User: The surface this nanobody covers includes a helix and a neighbouring strand of the target, a DUF4936 domain-containing protein from unclassified Burkholderiales. How does it sit there?

Target sequence: MFIYFRLTGSRATEALQRLGAMQADLRARHPGLTARLLARTDSQDSTEPTWMEVYEHAHGLSEAFLADLRAAVQALPAGLIGPRHTESFAEFRLPTGHAT

Starting nanobody: EVQLVESGGGLVQPGGSLRLSCAASGFTSDFYYMAWFRQAPGKEREGVSGIESRGGSTYYADSVKGRFTISSDNAKNTVYLQMNSLRPEDTAVYYCARFVLEELGGLIELGGTYWGKGTLVTVSS

The predicted pose of the binder on its target:
Amino acid sequence: MFIYFRLTGSRATEALQRLGAMQADLRARHPGLTARLLARTDSQDSTEPTWMEVYEHAHGLSEAFLADLRAAVQALPAGLIGPRHTESFAEFRLPTGHAT
Amino acid sequence: EVQLVESGGGLVQPGGSLRLSCAASGFTSDFYYMAWFRQAPGKEREGVSGIESRGGSTYYADSVKGRFTISSDNAKNTVYLQMNSLRPEDTAVYYCARFVLEELGGLIELGGTYWGKGTLVTVSS
């Protein structure tokens, strides 16, 4: 699951601390969770950089995890990050070589 | 094996100055964001200032703009916070944090977060 958003550059230091702590807590509560925080390199000098969260689990993301993520995001200070845009991807399967 | 050590805290009168140092050791990457945070008794930890290792871009919280200056000495692996015109409200434990960064083809990833143990700054008459 990929989630991208923009934020005000003046809040980036607070956002690093808060999102880093949020992801550490989610990893502790959900064994085997991959949680990553990234930024686009072409937005580093922007007053509104673009960041991305990545969440993965070998058995898929549970409803319990999704509920915990929603609650953790709602607990962030208002306006710390912009609207979050969620994209979900499945593992890439080649339909020709292995479909038989 | 990685370590961040703050120094330079102490007791100072209002209007005085202090310079905090954050010495880093054991880190293998020179791509990072270093920031100073502070925590007063009974309050949440808050961001004060930060500096990027590449390009030297700086950040300041509104409450410290014009009074505090962040800088780095790459030869000493040390980041400084020059604090001028200190106020009683600046009284806190000051922490340095290093956000280790990794470049990944068009993306920058937060690879790890490291904290020092803190240094106390007391601004009082």

Model: The structures and outcomes here all come from computer prediction, not from experiment. Numbering is sequential along each chain, without an antibody scheme. The binder's Tyr33, Phe37, Tyr59 and Phe99 cover the target's helix around Thr13, Leu16 and Gln17. Its CDR3 runs along the target's strand from Arg36, pairing backbone to backbone with Leu37, Ala39 and, just beyond, Thr41.

User: Is the binder's Y59R/L107F variant predicted to bind less well than the start?

Model: No, better binding is predicted. In CDR2, Tyr59 rests on the target's Ser10 and Thr13, whereas arginine hydrogen-bonds to the backbone of its Gly9. In CDR3, Phe107 keeps leucine's contacts with the target's Leu38 and Arg40 and adds Met52, suggesting room for a broad ring. Either edit could be responsible, and both carry forward.

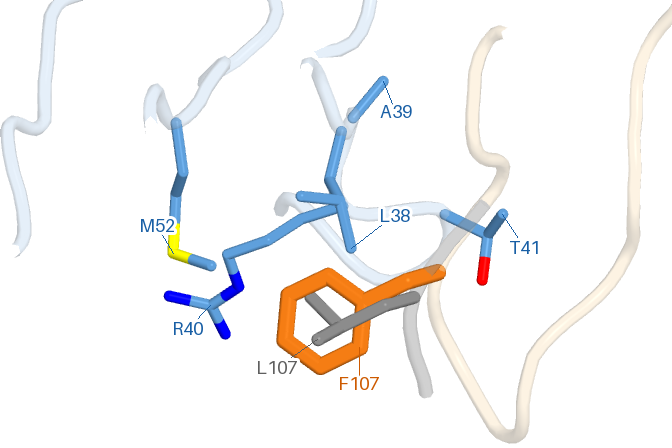
L107F near the target's Leu38, Arg40 and Met52, with the old side chain gray, the new one orange and target residues blue. These views use one predicted model apiece and draw its polar contacts as dashes; some don't hold up in repeat predictions, and the text doesn't count them.

User: Does S57R/F107W cost any predicted binding?

Model: No, predicted binding holds about level. Ser57 in CDR2 has no steady contact, and arginine only grazes the target's Gln44 and Ser46. Trp107 adds the target's Ala39 to what phenylalanine covers, with no clear benefit in this pairing. Neither edit is kept.

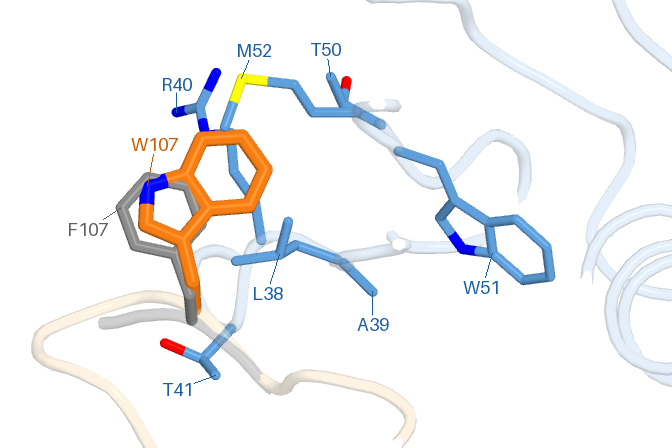
F107W beside the target's Leu38, Ala39, Arg40 and Met52.

User: Is F107W/T113D predicted to bind worse than the best design so far?

Model: No, better, and both edits stay. This time Trp107 adds the target's Phe92 and Pro95 as well as Ala39. Elsewhere, the binder's Leu104 meets that Pro95, its Asp62 hydrogen-bonds to the target's Ser10, and its Arg45 backbone bonds to the target's Arg18. CDR3 position 113 has no steady contact as threonine or aspartate, so any help from it is presumably indirect.

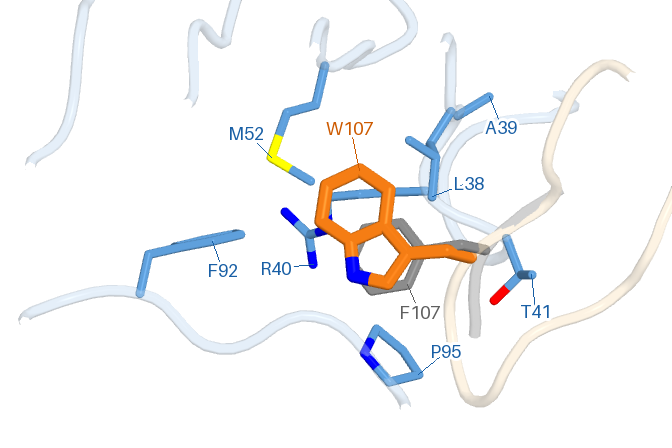
F107W among the target's Leu38, Arg40, Met52, Phe92 and Pro95.

User: Describe the change in predicted affinity from Y33W/L104I.

Model: It falls sharply, and the binder has no reliable placement. Tyr33 in CDR1 normally hydrogen-bonds to the target's Thr13 and lies against Thr13 and Leu16. Tryptophan is bulkier and lacks the hydroxyl, so it may not fit. Isoleucine could also disturb Leu104's CDR3 contact with the target's Pro95. The pair is dropped.

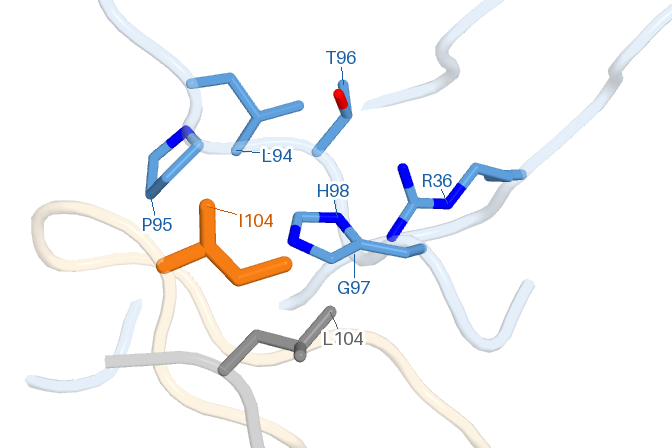
L104I near the target's Arg36, Leu94 and Pro95.

User: Is predicted binding tighter or looser after S57R/G111L?

Model: Tighter, by prediction, so this becomes the best design so far. Ser57 by now hydrogen-bonds to the target's Asp45. Arginine makes a salt bridge there, while also lying against the target's Gln44 and bonding to its backbone. The binder's Trp107 gains a backbone hydrogen bond to the target's Thr41, though Leu104 and Ile108 lose touch with the target's Pro95 and Gln44, respectively. CDR3 position 111 has no steady contact before or after. The charge pairing is a plausible cause, but S57R brings no gain in its earlier pairing, so context seems to matter.

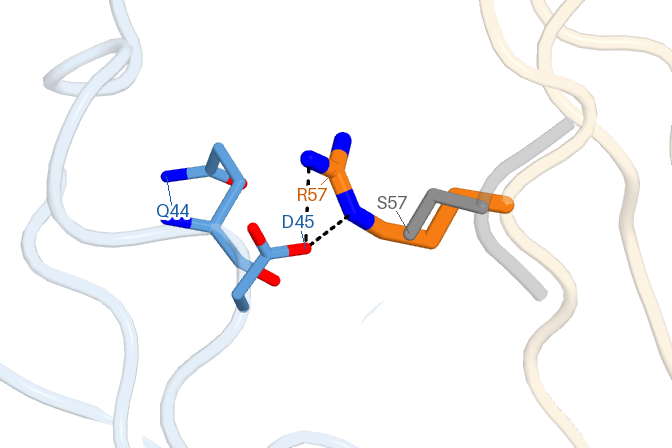
S57R beside the target's Gln44 and Asp45.

User: Is weaker binding expected from I108V/L110F?

Model: No, comparable binding is expected, and the pair is not kept. Both CDR3 positions retain their backbone bonds to the target's strand. The shorter Val108 loses side-chain contact with the target's Thr41, while Phe110 extends beyond the target's Leu16 and Leu37 to Leu38, Ala39 and Trp51. The binder's Phe99 also slips off the target's Gln17. Gains and losses may cancel.

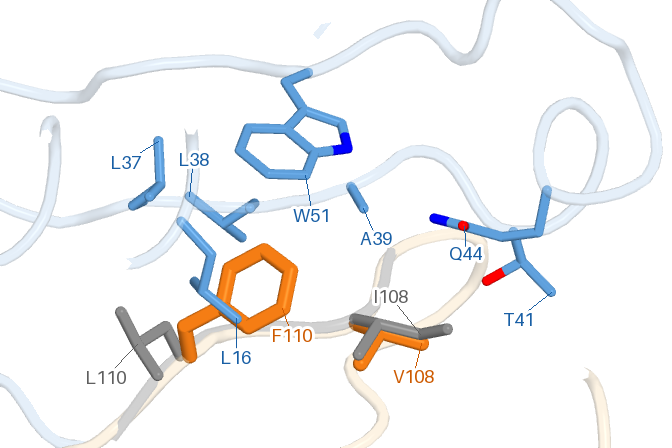
I108V/L110F with the target's Leu16, Leu37, Ala39, Thr41 and Trp51.

User: Does G50D/L110N cost anything?

Model: Yes, some predicted binding is lost, so it is set aside. Gly50 in CDR2 only brushes the target's Thr13. Aspartate contacts and hydrogen-bonds to that threonine, perhaps displacing the binder's Tyr33, which loses both interactions with it. Asn110 keeps its backbone bond to the target's Leu37 but no longer packs against it, as might be expected of a polar group among leucines. The binder's Arg59 also loses the bond it now makes to the target's Gln44 backbone.

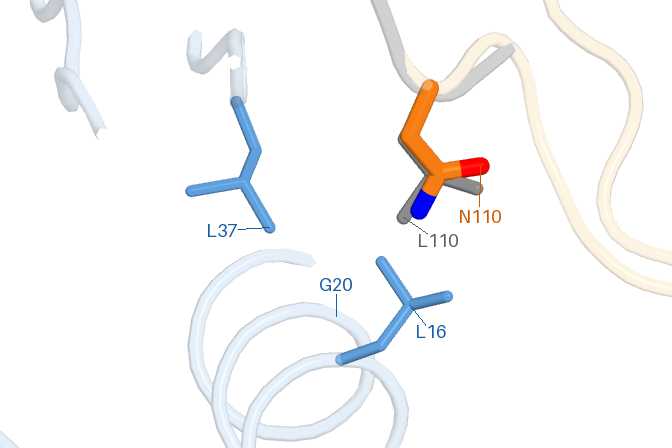
L110N near the target's Leu16, Gly20 and Leu37.

User: Is R59V/G105P modelled as worse at binding than the best design so far?

Model: Yes, it is predicted to be far worse and is discarded. Arg59 lies against the target's Ala12 and reaches its Gln44 backbone, whereas short, nonpolar valine only skims its Thr13. In CDR3, Pro105 meets the target's Pro95, a contact glycine lacks, but the binder's Trp107 loses its bond to the target's Thr41. Proline's rigidity may distort the loop.

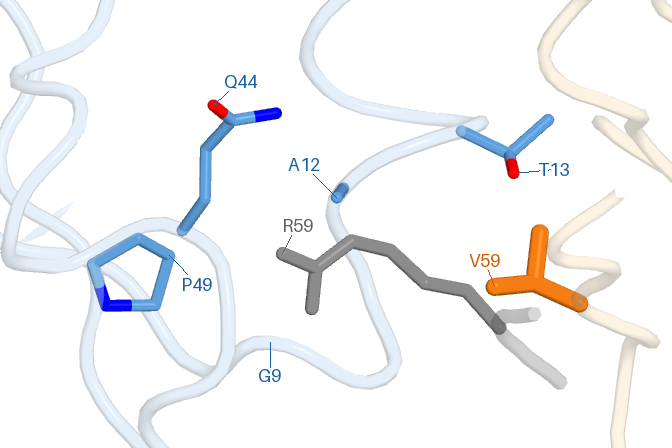
R59V near the target's Ala12, Thr13 and Gln44.

User: How does predicted affinity change with F99V/W107G?

Model: It drops steeply, with no dependable binding position, so neither edit stays. Two CDR3 aromatics go at once: Phe99, which covers the target's Leu16 and Gln17, and Trp107, which covers its Leu38, Ala39, Arg40 and Met52. Valine and glycine probably leave too much of both patches bare.

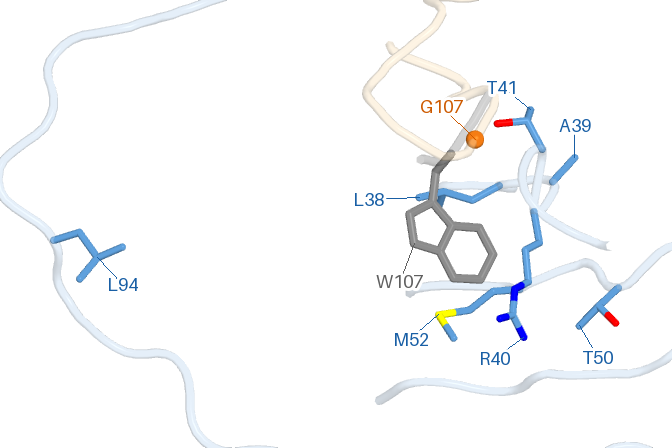
W107G with the target's Leu38, Ala39, Arg40 and Met52.

User: Tighter or looser after R57K/E102N?

Model: Looser in the prediction, and the pair is left behind. Lys57 keeps the hydrogen bond to the target's Gln44 backbone but loses the packing there and the salt bridge to its Asp45. Arginine's broad, charged tip seems better able to engage both. CDR3 position 102 has no steady contact either way, though removing its charge could matter indirectly.

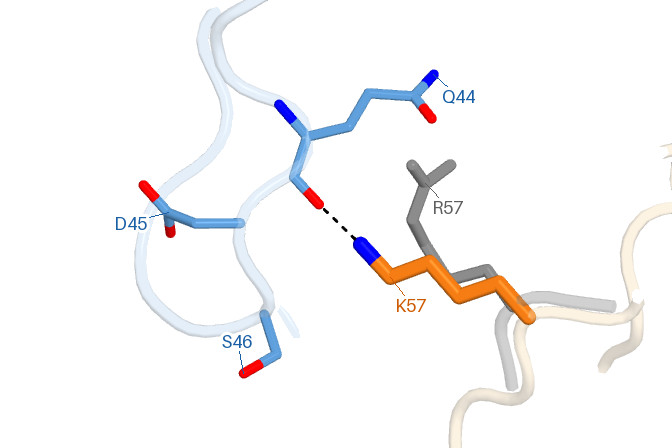
R57K beside the target's Gln44, Asp45 and Ser46.

User: Is F99M/I108N expected to bind less well?

Model: Yes, much weaker binding is predicted, with no convincing placement, so it is not adopted. Methionine is hydrophobic but lacks Phe99's flat ring for the target's helix. Ile108 pairs with the target's Ala39 backbone and rests on its Thr41, and asparagine, which favors strands less, may unsettle that pairing.

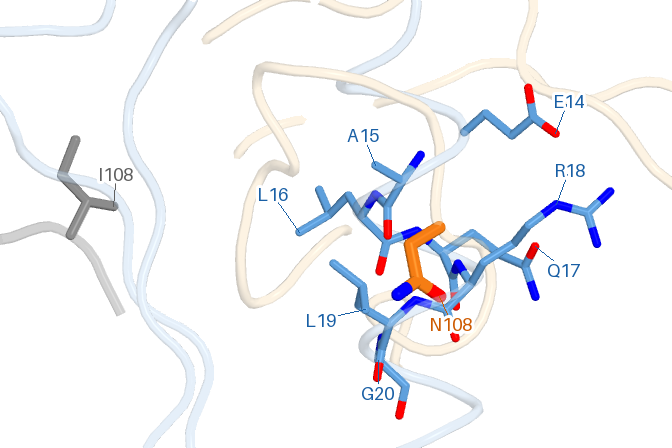
I108N, with the variant laid onto the earlier design's pose, near the target's Leu16, Gln17 and Arg18.

User: Does F99H/W107Q carry a cost in computed binding?

Model: Yes, a large predicted one, and again no trustworthy pose emerges. Histidine keeps a ring at 99, but a smaller, more polar one against the target's Leu16. Glutamine offers little of tryptophan's surface to the target's Leu38 and Met52. Both patches appear to prefer hydrophobic cover, and the aromatics remain.

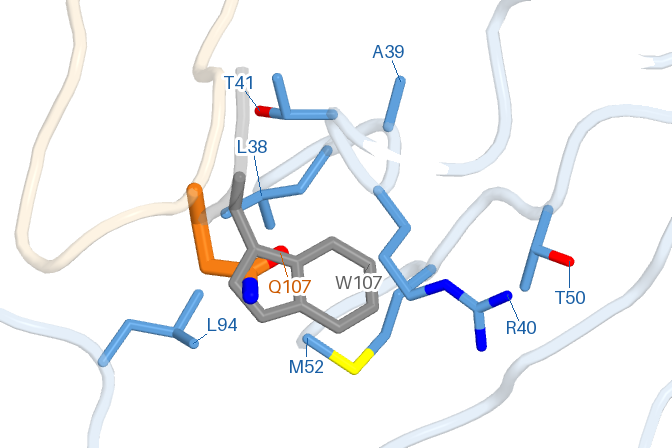
W107Q, with the variant laid onto the earlier design's pose, near the target's Leu38, Arg40 and Met52.

User: Is R59Q/L104I predicted to bind worse than the best design so far?

Model: Yes, it is modelled as worse and goes no further. Gln59 hydrogen-bonds to the target's Thr13 but gives up arginine's contacts with its Ala12 and Gln44. Leu104 only grazes the target's Arg36, and isoleucine makes no steady contact, so the lost reach at 59 looks the likelier cause.

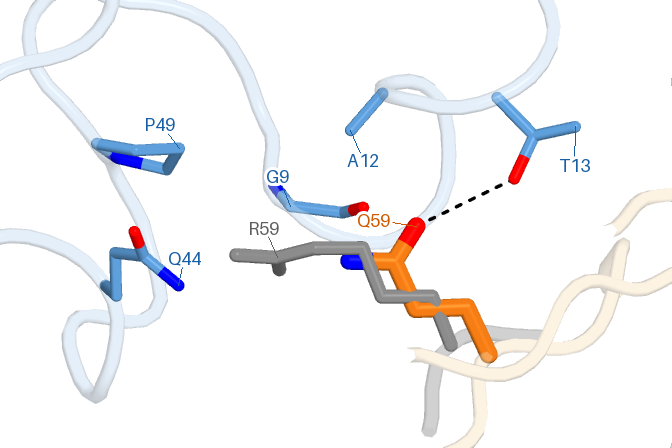
R59Q near the target's Ala12, Thr13 and Gln44.

User: Describe what Y33H/L110F does to predicted affinity.

Model: It falls a long way, and both edits are dropped. His33 still hydrogen-bonds to the target's Thr13 but no longer packs against Thr13 or Leu16. Phe110 keeps leucine's contacts and adds the target's Gly20. The binder's Arg57 and Arg59 each lose a contact with the target's Gln44, and its Asp62 lets go of the target's Ser10. Since L110F is tolerated alongside I108V, suspicion falls on histidine: a hydrogen bond alone may not replace tyrosine.

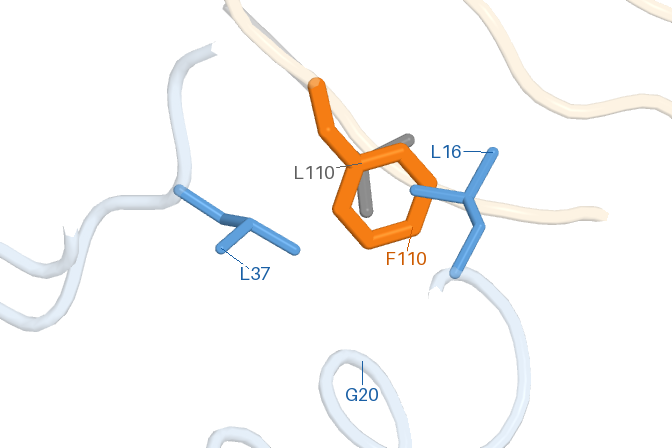
L110F beside the target's Leu16, Gly20 and Leu37.

User: Is modelled binding tighter or looser with R57S/R59Y?

Model: Looser, as computed, so the arginines stay. With the starting residues restored, Ser57 makes no steady contact, and Tyr59 returns to the target's Ser10 and Thr13, bonding to the Ser10 backbone. Neither holds the target's Gln44 or Asp45. The binder's Glu103 gains contact with the target's Thr41, but its Asp62, Trp107 and Leu110 each lose an interaction. This supports the arginines as a pair without separating their contributions.

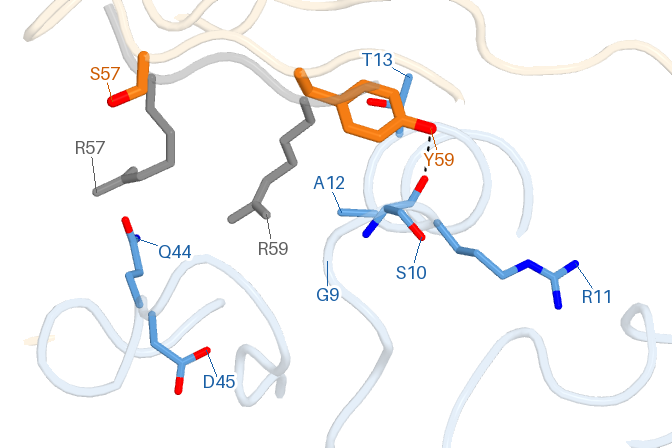
R57S/R59Y near the target's Ser10, Thr13, Gln44 and Asp45.

User: Is weaker binding predicted for R57E/W107G?

Model: Yes, far weaker binding is predicted, and the pair is discarded. Glu57 only brushes the target's Ser46, plausibly repelled by its Asp45. Gly107 keeps the backbone bond to the target's Thr41 but loses all of tryptophan's packing. The binder's Arg59 shifts from the target's Gln44 backbone to that of Ser46.

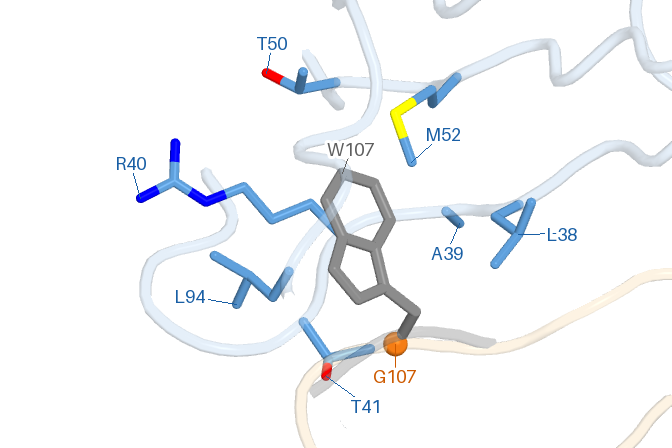
W107G near the target's Leu38, Arg40, Thr41 and Met52.

User: Which design comes out best overall?

Model: The one carrying S57R/Y59R/L107W/G111L/T113D. It has a confidently modelled interface and is predicted to bind far better than the start.

Its sequence: EVQLVESGGGLVQPGGSLRLSCAASGFTSDFYYMAWFRQAPGKEREGVSGIESRGGRTRYADSVKGRFTISSDNAKNTVYLQMNSLRPEDTAVYYCARFVLEELGGWIELLGDYWGKGTLVTVSS

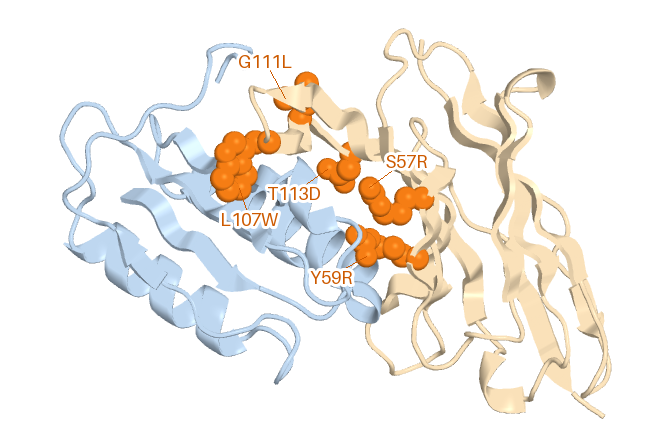
The whole final complex, with the target pale blue, the binder pale orange and side chains that differ from the start as orange spheres.

User: What does this target want from a binder?

Model: The predictions favor aromatic cover on the helix: binder Tyr33 against the target's Thr13 and Leu16, and Phe99 against its Leu16 and Gln17. Along the strand, they favor CDR3 backbone pairing, hydrophobic side chains at binder positions 108 and 110, and a large aromatic at 107 over the target's Leu38, Arg40 and Met52. Arginines at binder positions 57 and 59 suit the target's Gln44 and Asp45. The binder's Glu44 and Glu109 keep salt bridges to the target's Arg18 and Arg36 in the final design, though neither is tested, and contacts do not explain any role for its Leu111 or Asp113.

The predictions disfavor replacing the binder's Tyr33 or Phe99, small or polar residues at 107, asparagine at 108 or 110, shorter or acidic replacements for the arginines, and possibly aspartate at 50 or proline at 105. Because every design changes two positions, these preferences for individual residues remain inferences.